Biochemist: The target is signal recognition particle 19 kDa protein from Heterotrichida: MEPPNTKTWTVIYPSYLDSKHLKSEGRKVPKSISVETPTLMEISEVLTFFKLHHCLENKAYPRDILERGRVKVKLFDDSKKPLNSEISNKTQLLRKLAEYIPRLKSRMQHEETKNEPKKKNKKKNKK

The starting design is a 90-residue minibinder: SEEEELSRAIDEMRLEQALVWLEAFGPEMYRRFSRELERAIRGGASRRAFRRLIRRVAREQRRRGQPESSPAMNLMLHMRVAINHRFAGQ

Predicted complex (target, then binder):
Amino acid sequence: MEPPNTKTWTVIYPSYLDSKHLKSEGRKVPKSISVETPTLMEISEVLTFFKLHHCLENKAYPRDILERGRVKVKLFDDSKKPLNSEISNKTQLLRKLAEYIPRLKSRMQHEETKNEPKKKNKKKNKK
Amino acid sequence: SEEEELSRAIDEMRLEQALVWLEAFGPEMYRRFSRELERAIRGGASRRAFRRLIRRVAREQRRRGQPESSPAMNLMLHMRVAINHRFAGQ
């Protein structure tokens, strides 16, 4: 299996979605639909849900390389047709990411994010 | 159920991408780790075993002098997301 050629893939940064950034600082979606502190892992999970191939590109020497990269996403096949009919450009991609990241299990409203030994998500319930 | 089907589809996509990057790193890495990676991502390994696999792969990447190459980083991305997805809430 050959490594993918990512030269033409669409580049996105987590900051494009981040509610903690002003638009002048790089946010590319309205604040009302943005998400707080989106991570590369969360972006990757949603891209996989939409069956979009993607890869991480490194920034130099991060303490956790999954926090500091950018993502290249393949939106189009070789004939320039969208691989996912709902996502045909970067704007639609960013909107879908902003919509679905809050719906990930790790972000559901009733979480307890502690990793305590199994009570660790201790009580279940809350809501 | 629909949630289980989605979870399996996510696992298969993660495995497919991880195998691409494992092979791009090198054919010997692919031969050495591909079966363990398949088992781990498809739910056939405990969290401890999956963490051990991640550490073994990372060690081999360092031993070969390429821990920050594109294949090495992307393999780690897909392995780390896969273990987090599989053991979310544990």

Where do they meet?

Structural biologist: Binder helix 1 lies along the target's N-terminal M1, P3 and P4, and its T48 and K51 through C55. Helix 4 meets target M41, S44, H54 through L56, N58 and I65. Every structure and outcome here is computed rather than measured.

Biochemist: Is the V81I variant a stronger binder than the starting design, or a weaker one?

Structural biologist: Weaker, by prediction. Binder V81, in helix 4, rests against target M41. Isoleucine adds just one carbon, yet the variant has no reliable placement, so space may be tight.

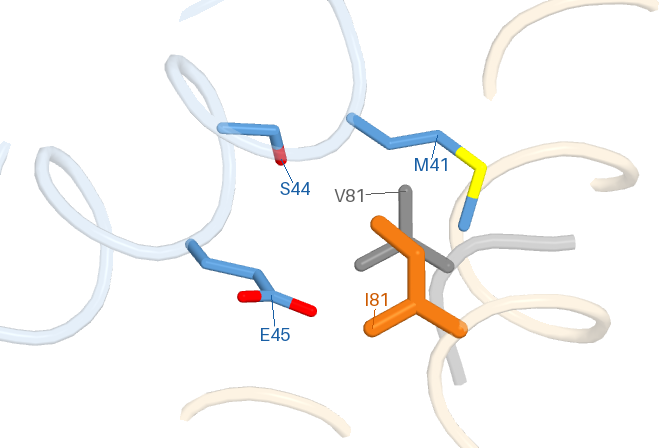
V81I beside target M41, S44 and E45, with the old side chain gray, the new one orange and target residues blue. Each close-up shows one of several predicted models, with close polar atoms joined by dashes; the text goes by what most predictions agree on, which may be fewer bonds.

Biochemist: Is L6S+M13S+Q17S tolerated without loss of affinity?

Structural biologist: No, predicted affinity drops sharply. In helix 1, L6 grazes target F49, M13 lies against target K51, L52 and H53, and Q17 touches target H53 and hydrogen-bonds to the H54 backbone. The variant cannot be placed dependably. Serines may be too short, but no single edit can be blamed.

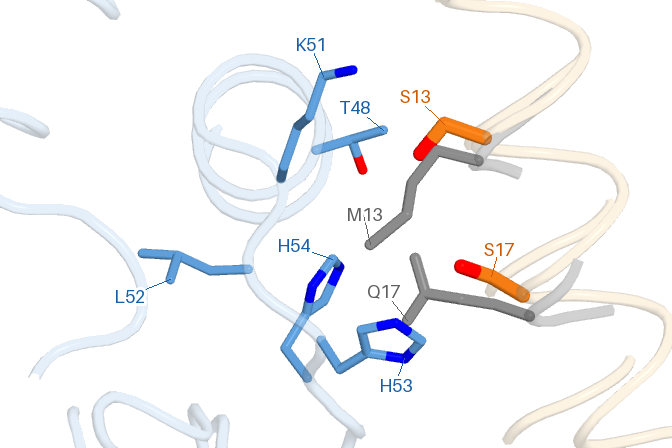
M13S and Q17S laid onto the earlier pose, with target T48 and K51 through H54.

Biochemist: True or false: E23W would outperform the running best.

Structural biologist: True in the prediction, and it becomes the running best. Both glutamate and tryptophan at this helix 1 position touch target M1 and hydrogen-bond to its backbone, so the contacts don't explain the gain.

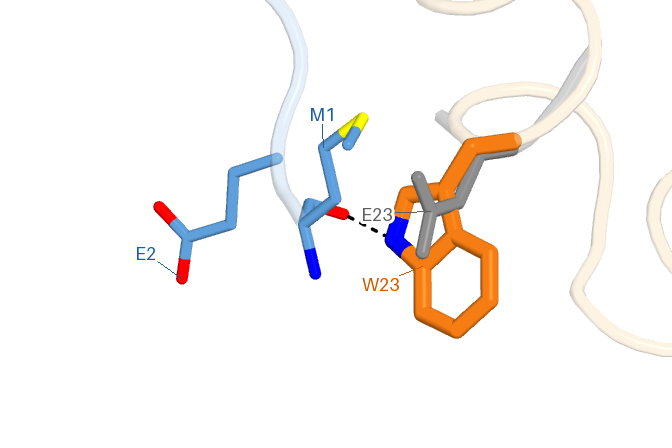
E23W with target M1 and E2.

Biochemist: How would Q17Y+W23Y+N84Y change engagement with the target?

Structural biologist: It greatly weakens modelled engagement. Tyrosines replace Q17 at the target's H54 backbone, W23 at target M1, and helix 4's N84 at target M41. No trustworthy arrangement emerges, and the three effects can't be separated.

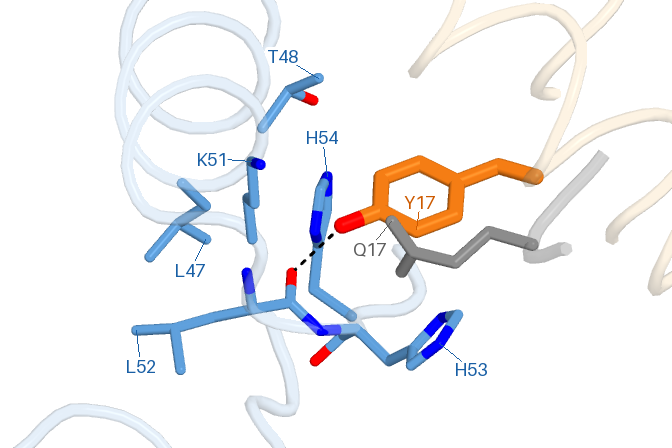
Q17Y with target L47, T48 and K51 through H54.

Biochemist: Does R14L+Q17F+L77P weaken or strengthen binding?

Structural biologist: It weakens predicted binding severely, leaving the complex uncertain. Binder R14 lies against target T48, and L77 against target M41 and S44. Proline could distort helix 4, and phenylalanine lacks Q17's hydrogen-bonding amide, but any of the edits could contribute.

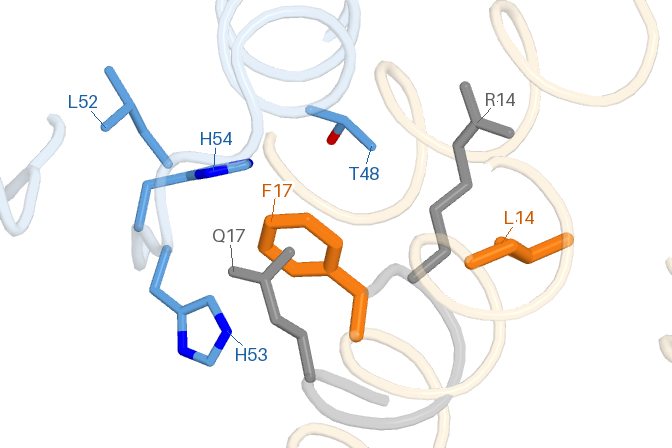
Q17F and R14L laid onto the earlier pose, with target T48, L52, H53 and H54.

Biochemist: I'm worried M13Y might wreck binding. Should I be?

Structural biologist: Somewhat: predicted binding is probably worse. Methionine touches target T48, K51, L52 and H53. Tyrosine keeps T48 and H53 and adds a hydrogen bond to the H53 backbone, but loses the other two. Binder Q17 also loses its hold on target H53 and H54, as does binder H78 on H54. Accommodating the hydroxyl may shift the interface.

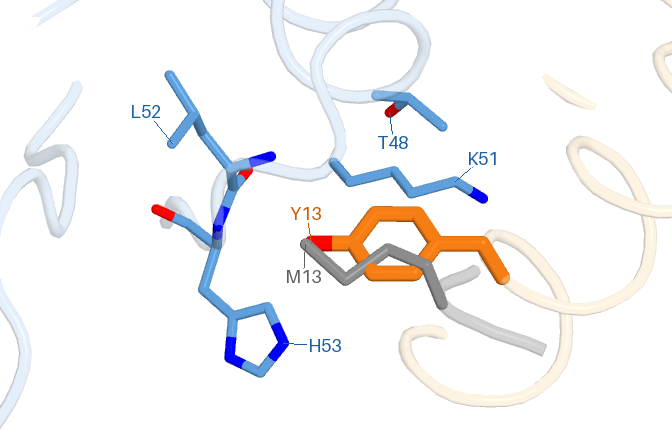
M13Y with target T48, K51, L52 and H53.

Biochemist: Is L6G+W21F+W23F a stronger binder than the running best, or a weaker one?

Structural biologist: Much weaker, as modelled, with no convincing docking. Binder L6 has no consistent target contact now, but W21 covers target P3, P4 and C55, and W23 meets target M1. Smaller rings might cover less, and glycine might loosen helix 1; the cause remains unresolved.

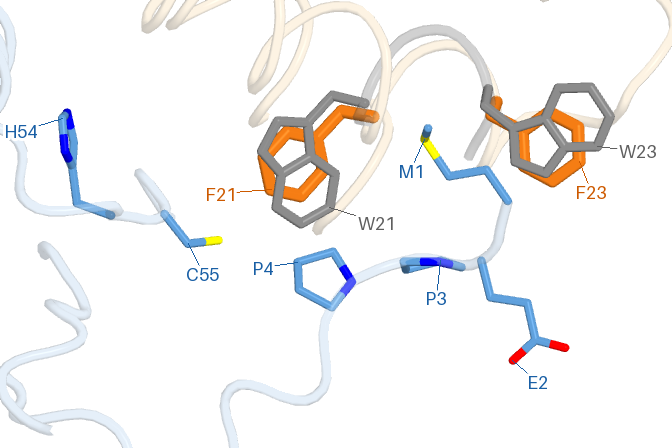
W21F and W23F with target M1 through P4, H54 and C55.

Biochemist: Is Q17N tolerated?

Structural biologist: No, expected affinity falls steeply, and the binder's position becomes uncertain. Asparagine keeps the amide but is one carbon shorter, so it may not reach the target's H54 backbone.

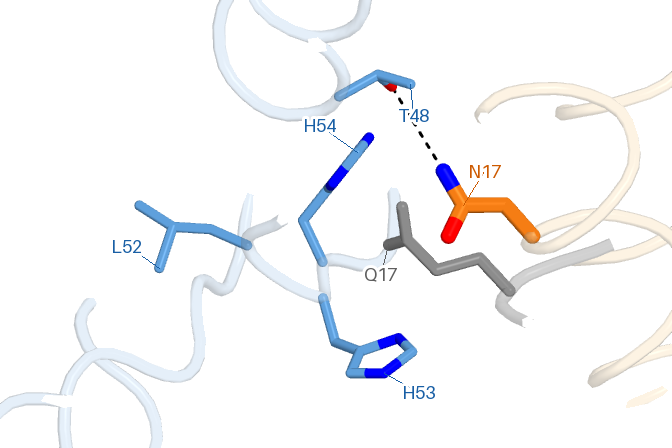
Q17N with target T48, L52, H53 and H54.

Biochemist: True or false: Q17W would outperform the running best.

Structural biologist: False, it is predicted to underperform badly, again without a credible placement. A bulky indole presumably can't reproduce glutamine's fit against target H53 and H54. Together with asparagine, this suggests that both reach and shape matter.

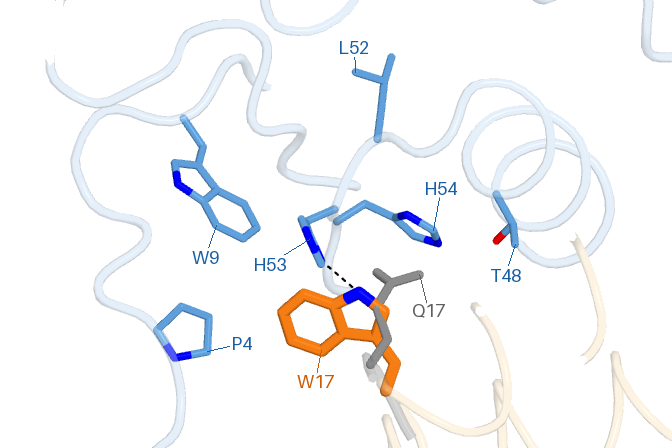
Q17W with target P4, W9, T48, L52, H53 and H54.

Biochemist: How would R80W change engagement?

Structural biologist: Computed engagement stays about the same, so the running best keeps arginine. In helix 4, R80 leans on target M41, whereas tryptophan only brushes target I65. That particular M41 contact seems dispensable.

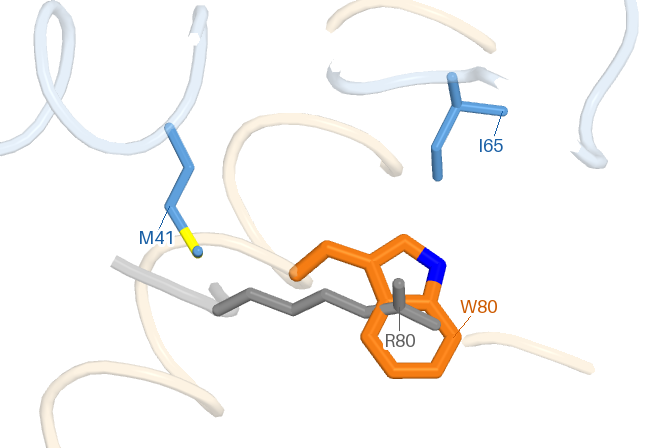
R80W with target M41 and I65.

Biochemist: Does A88L weaken or strengthen binding?

Structural biologist: It weakens it, in the model. A88, in the binder's C-terminal loop, sits against target K105, which leucine scarcely reaches. The larger side chain may prevent a close approach.

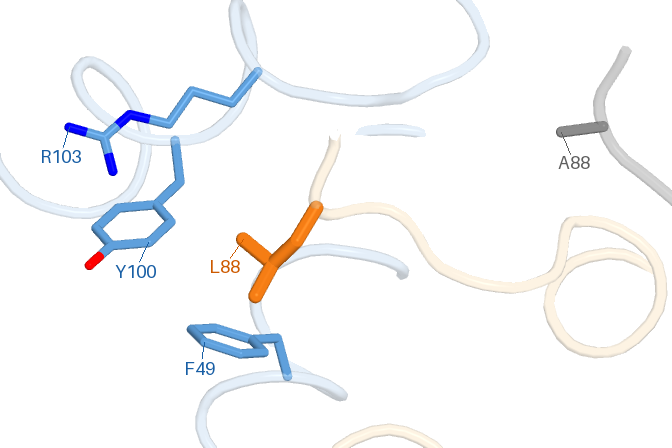
A88L with target F49, Y100 and R103, the old binder laid onto the new pose.

Biochemist: Should I worry about A24L?

Structural biologist: Yes, binding is predicted to worsen greatly. Helix 1's A24 nestles against target P3, and with leucine no dependable complex appears. There is likely little room beyond a methyl group.

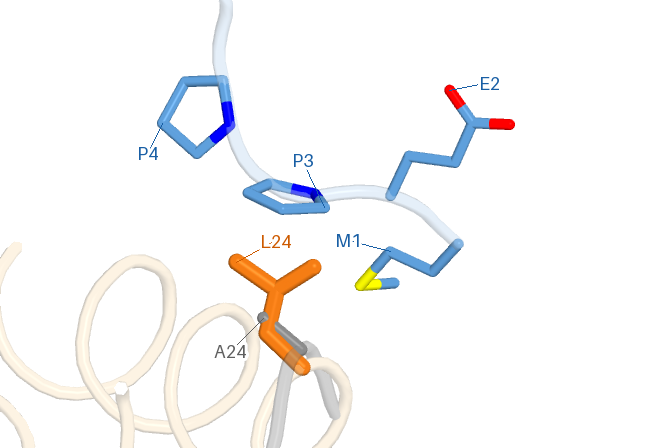
A24L laid onto the earlier pose, with target M1 through P4.

Biochemist: Is the N84F variant a stronger binder or a weaker one?

Structural biologist: A weaker one, by prediction. Binder N84 touches target M41, while phenylalanine meets target S106 instead. Binder E16 gains a hydrogen bond to target H53, which apparently doesn't compensate for the rearrangement.

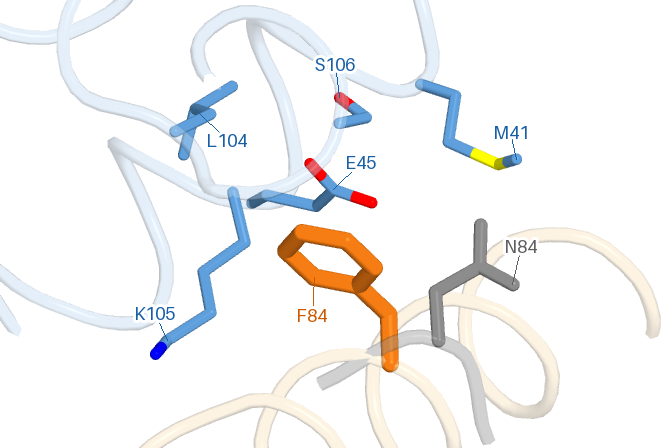
N84F with target M41, E45, L104, K105 and S106.

Biochemist: Is M13F tolerated without loss of affinity?

Structural biologist: Yes, predicted affinity even improves, making this the running best. Phenylalanine keeps all of methionine's partners, target T48, K51, L52 and H53. A rigid nonpolar ring may fill that patch better, without the hydroxyl that seems to unsettle the tyrosine variant.

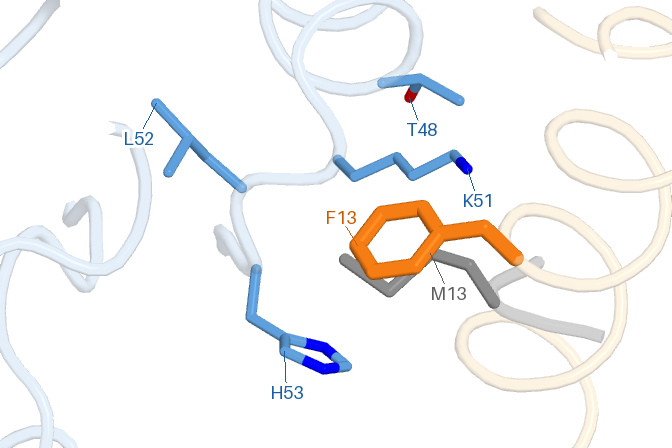
M13F with target T48, K51, L52 and H53.

Biochemist: True or false: Q61A would outperform the running best.

Structural biologist: False, it underperforms in the prediction. Neither glutamine nor alanine at this position in binder helix 3 touches the target consistently, so the contacts offer no explanation.

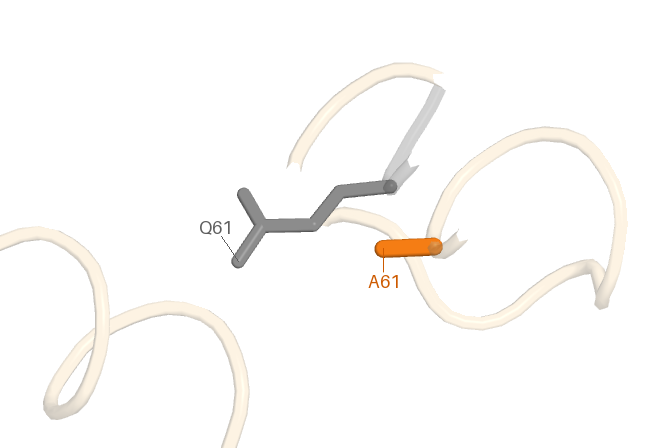
Q61A, with no target residue close enough to be drawn.

Biochemist: How would V20I+W23R+Q66L change engagement?

Structural biologist: It strengthens predicted engagement, and all three edits carry forward. In helix 1, isoleucine keeps valine's contact with target P4, perhaps covering more of the ring. Arginine still touches target M1 but loses the backbone hydrogen bond. Binder loop position 66 has no lasting target contact before or after. No edit can be credited individually.

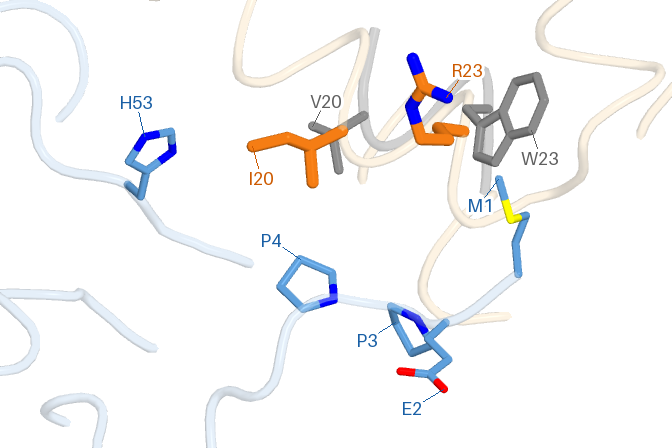
V20I and W23R with target M1 through P4 and H53.

Biochemist: Which design is best overall?

Structural biologist: That last variant, which is the starting design with M13F+V20I+E23R+Q66L: SEEEELSRAIDEFRLEQALIWLRAFGPEMYRRFSRELERAIRGGASRRAFRRLIRRVAREQRRRGLPESSPAMNLMLHMRVAINHRFAGQ

Its modelled interface is confident, and it is predicted to bind far better than the start.

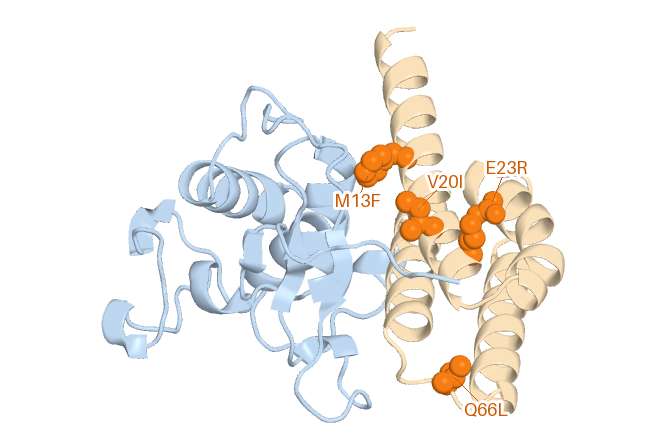
The final complex, target pale blue and binder pale orange, with side chains that differ from the start as orange spheres.

Biochemist: So what does this target want from a binder?

Structural biologist: The predictions favor glutamine at binder position 17, which in the final design hydrogen-bonds to target T48 and H54, and phenylalanine at 13, against target T48 and K51 through H53. The target's N-terminal prolines suit nonpolar I20, W21 and a small A24, though only position 24 is tested alone. Position 23 meets target M1, with tryptophan or arginine in the improved designs.

On helix 4, the final design has N74 hydrogen-bonded to the target's L56 backbone, and L77 and V81 against target M41, while position 80 accepts arginine or tryptophan. The predictions disfavor replacing Q17, adding bulk at binder positions 24, 81, 84 or 88, trimming Q61 to alanine and, probably, putting tyrosine at 13.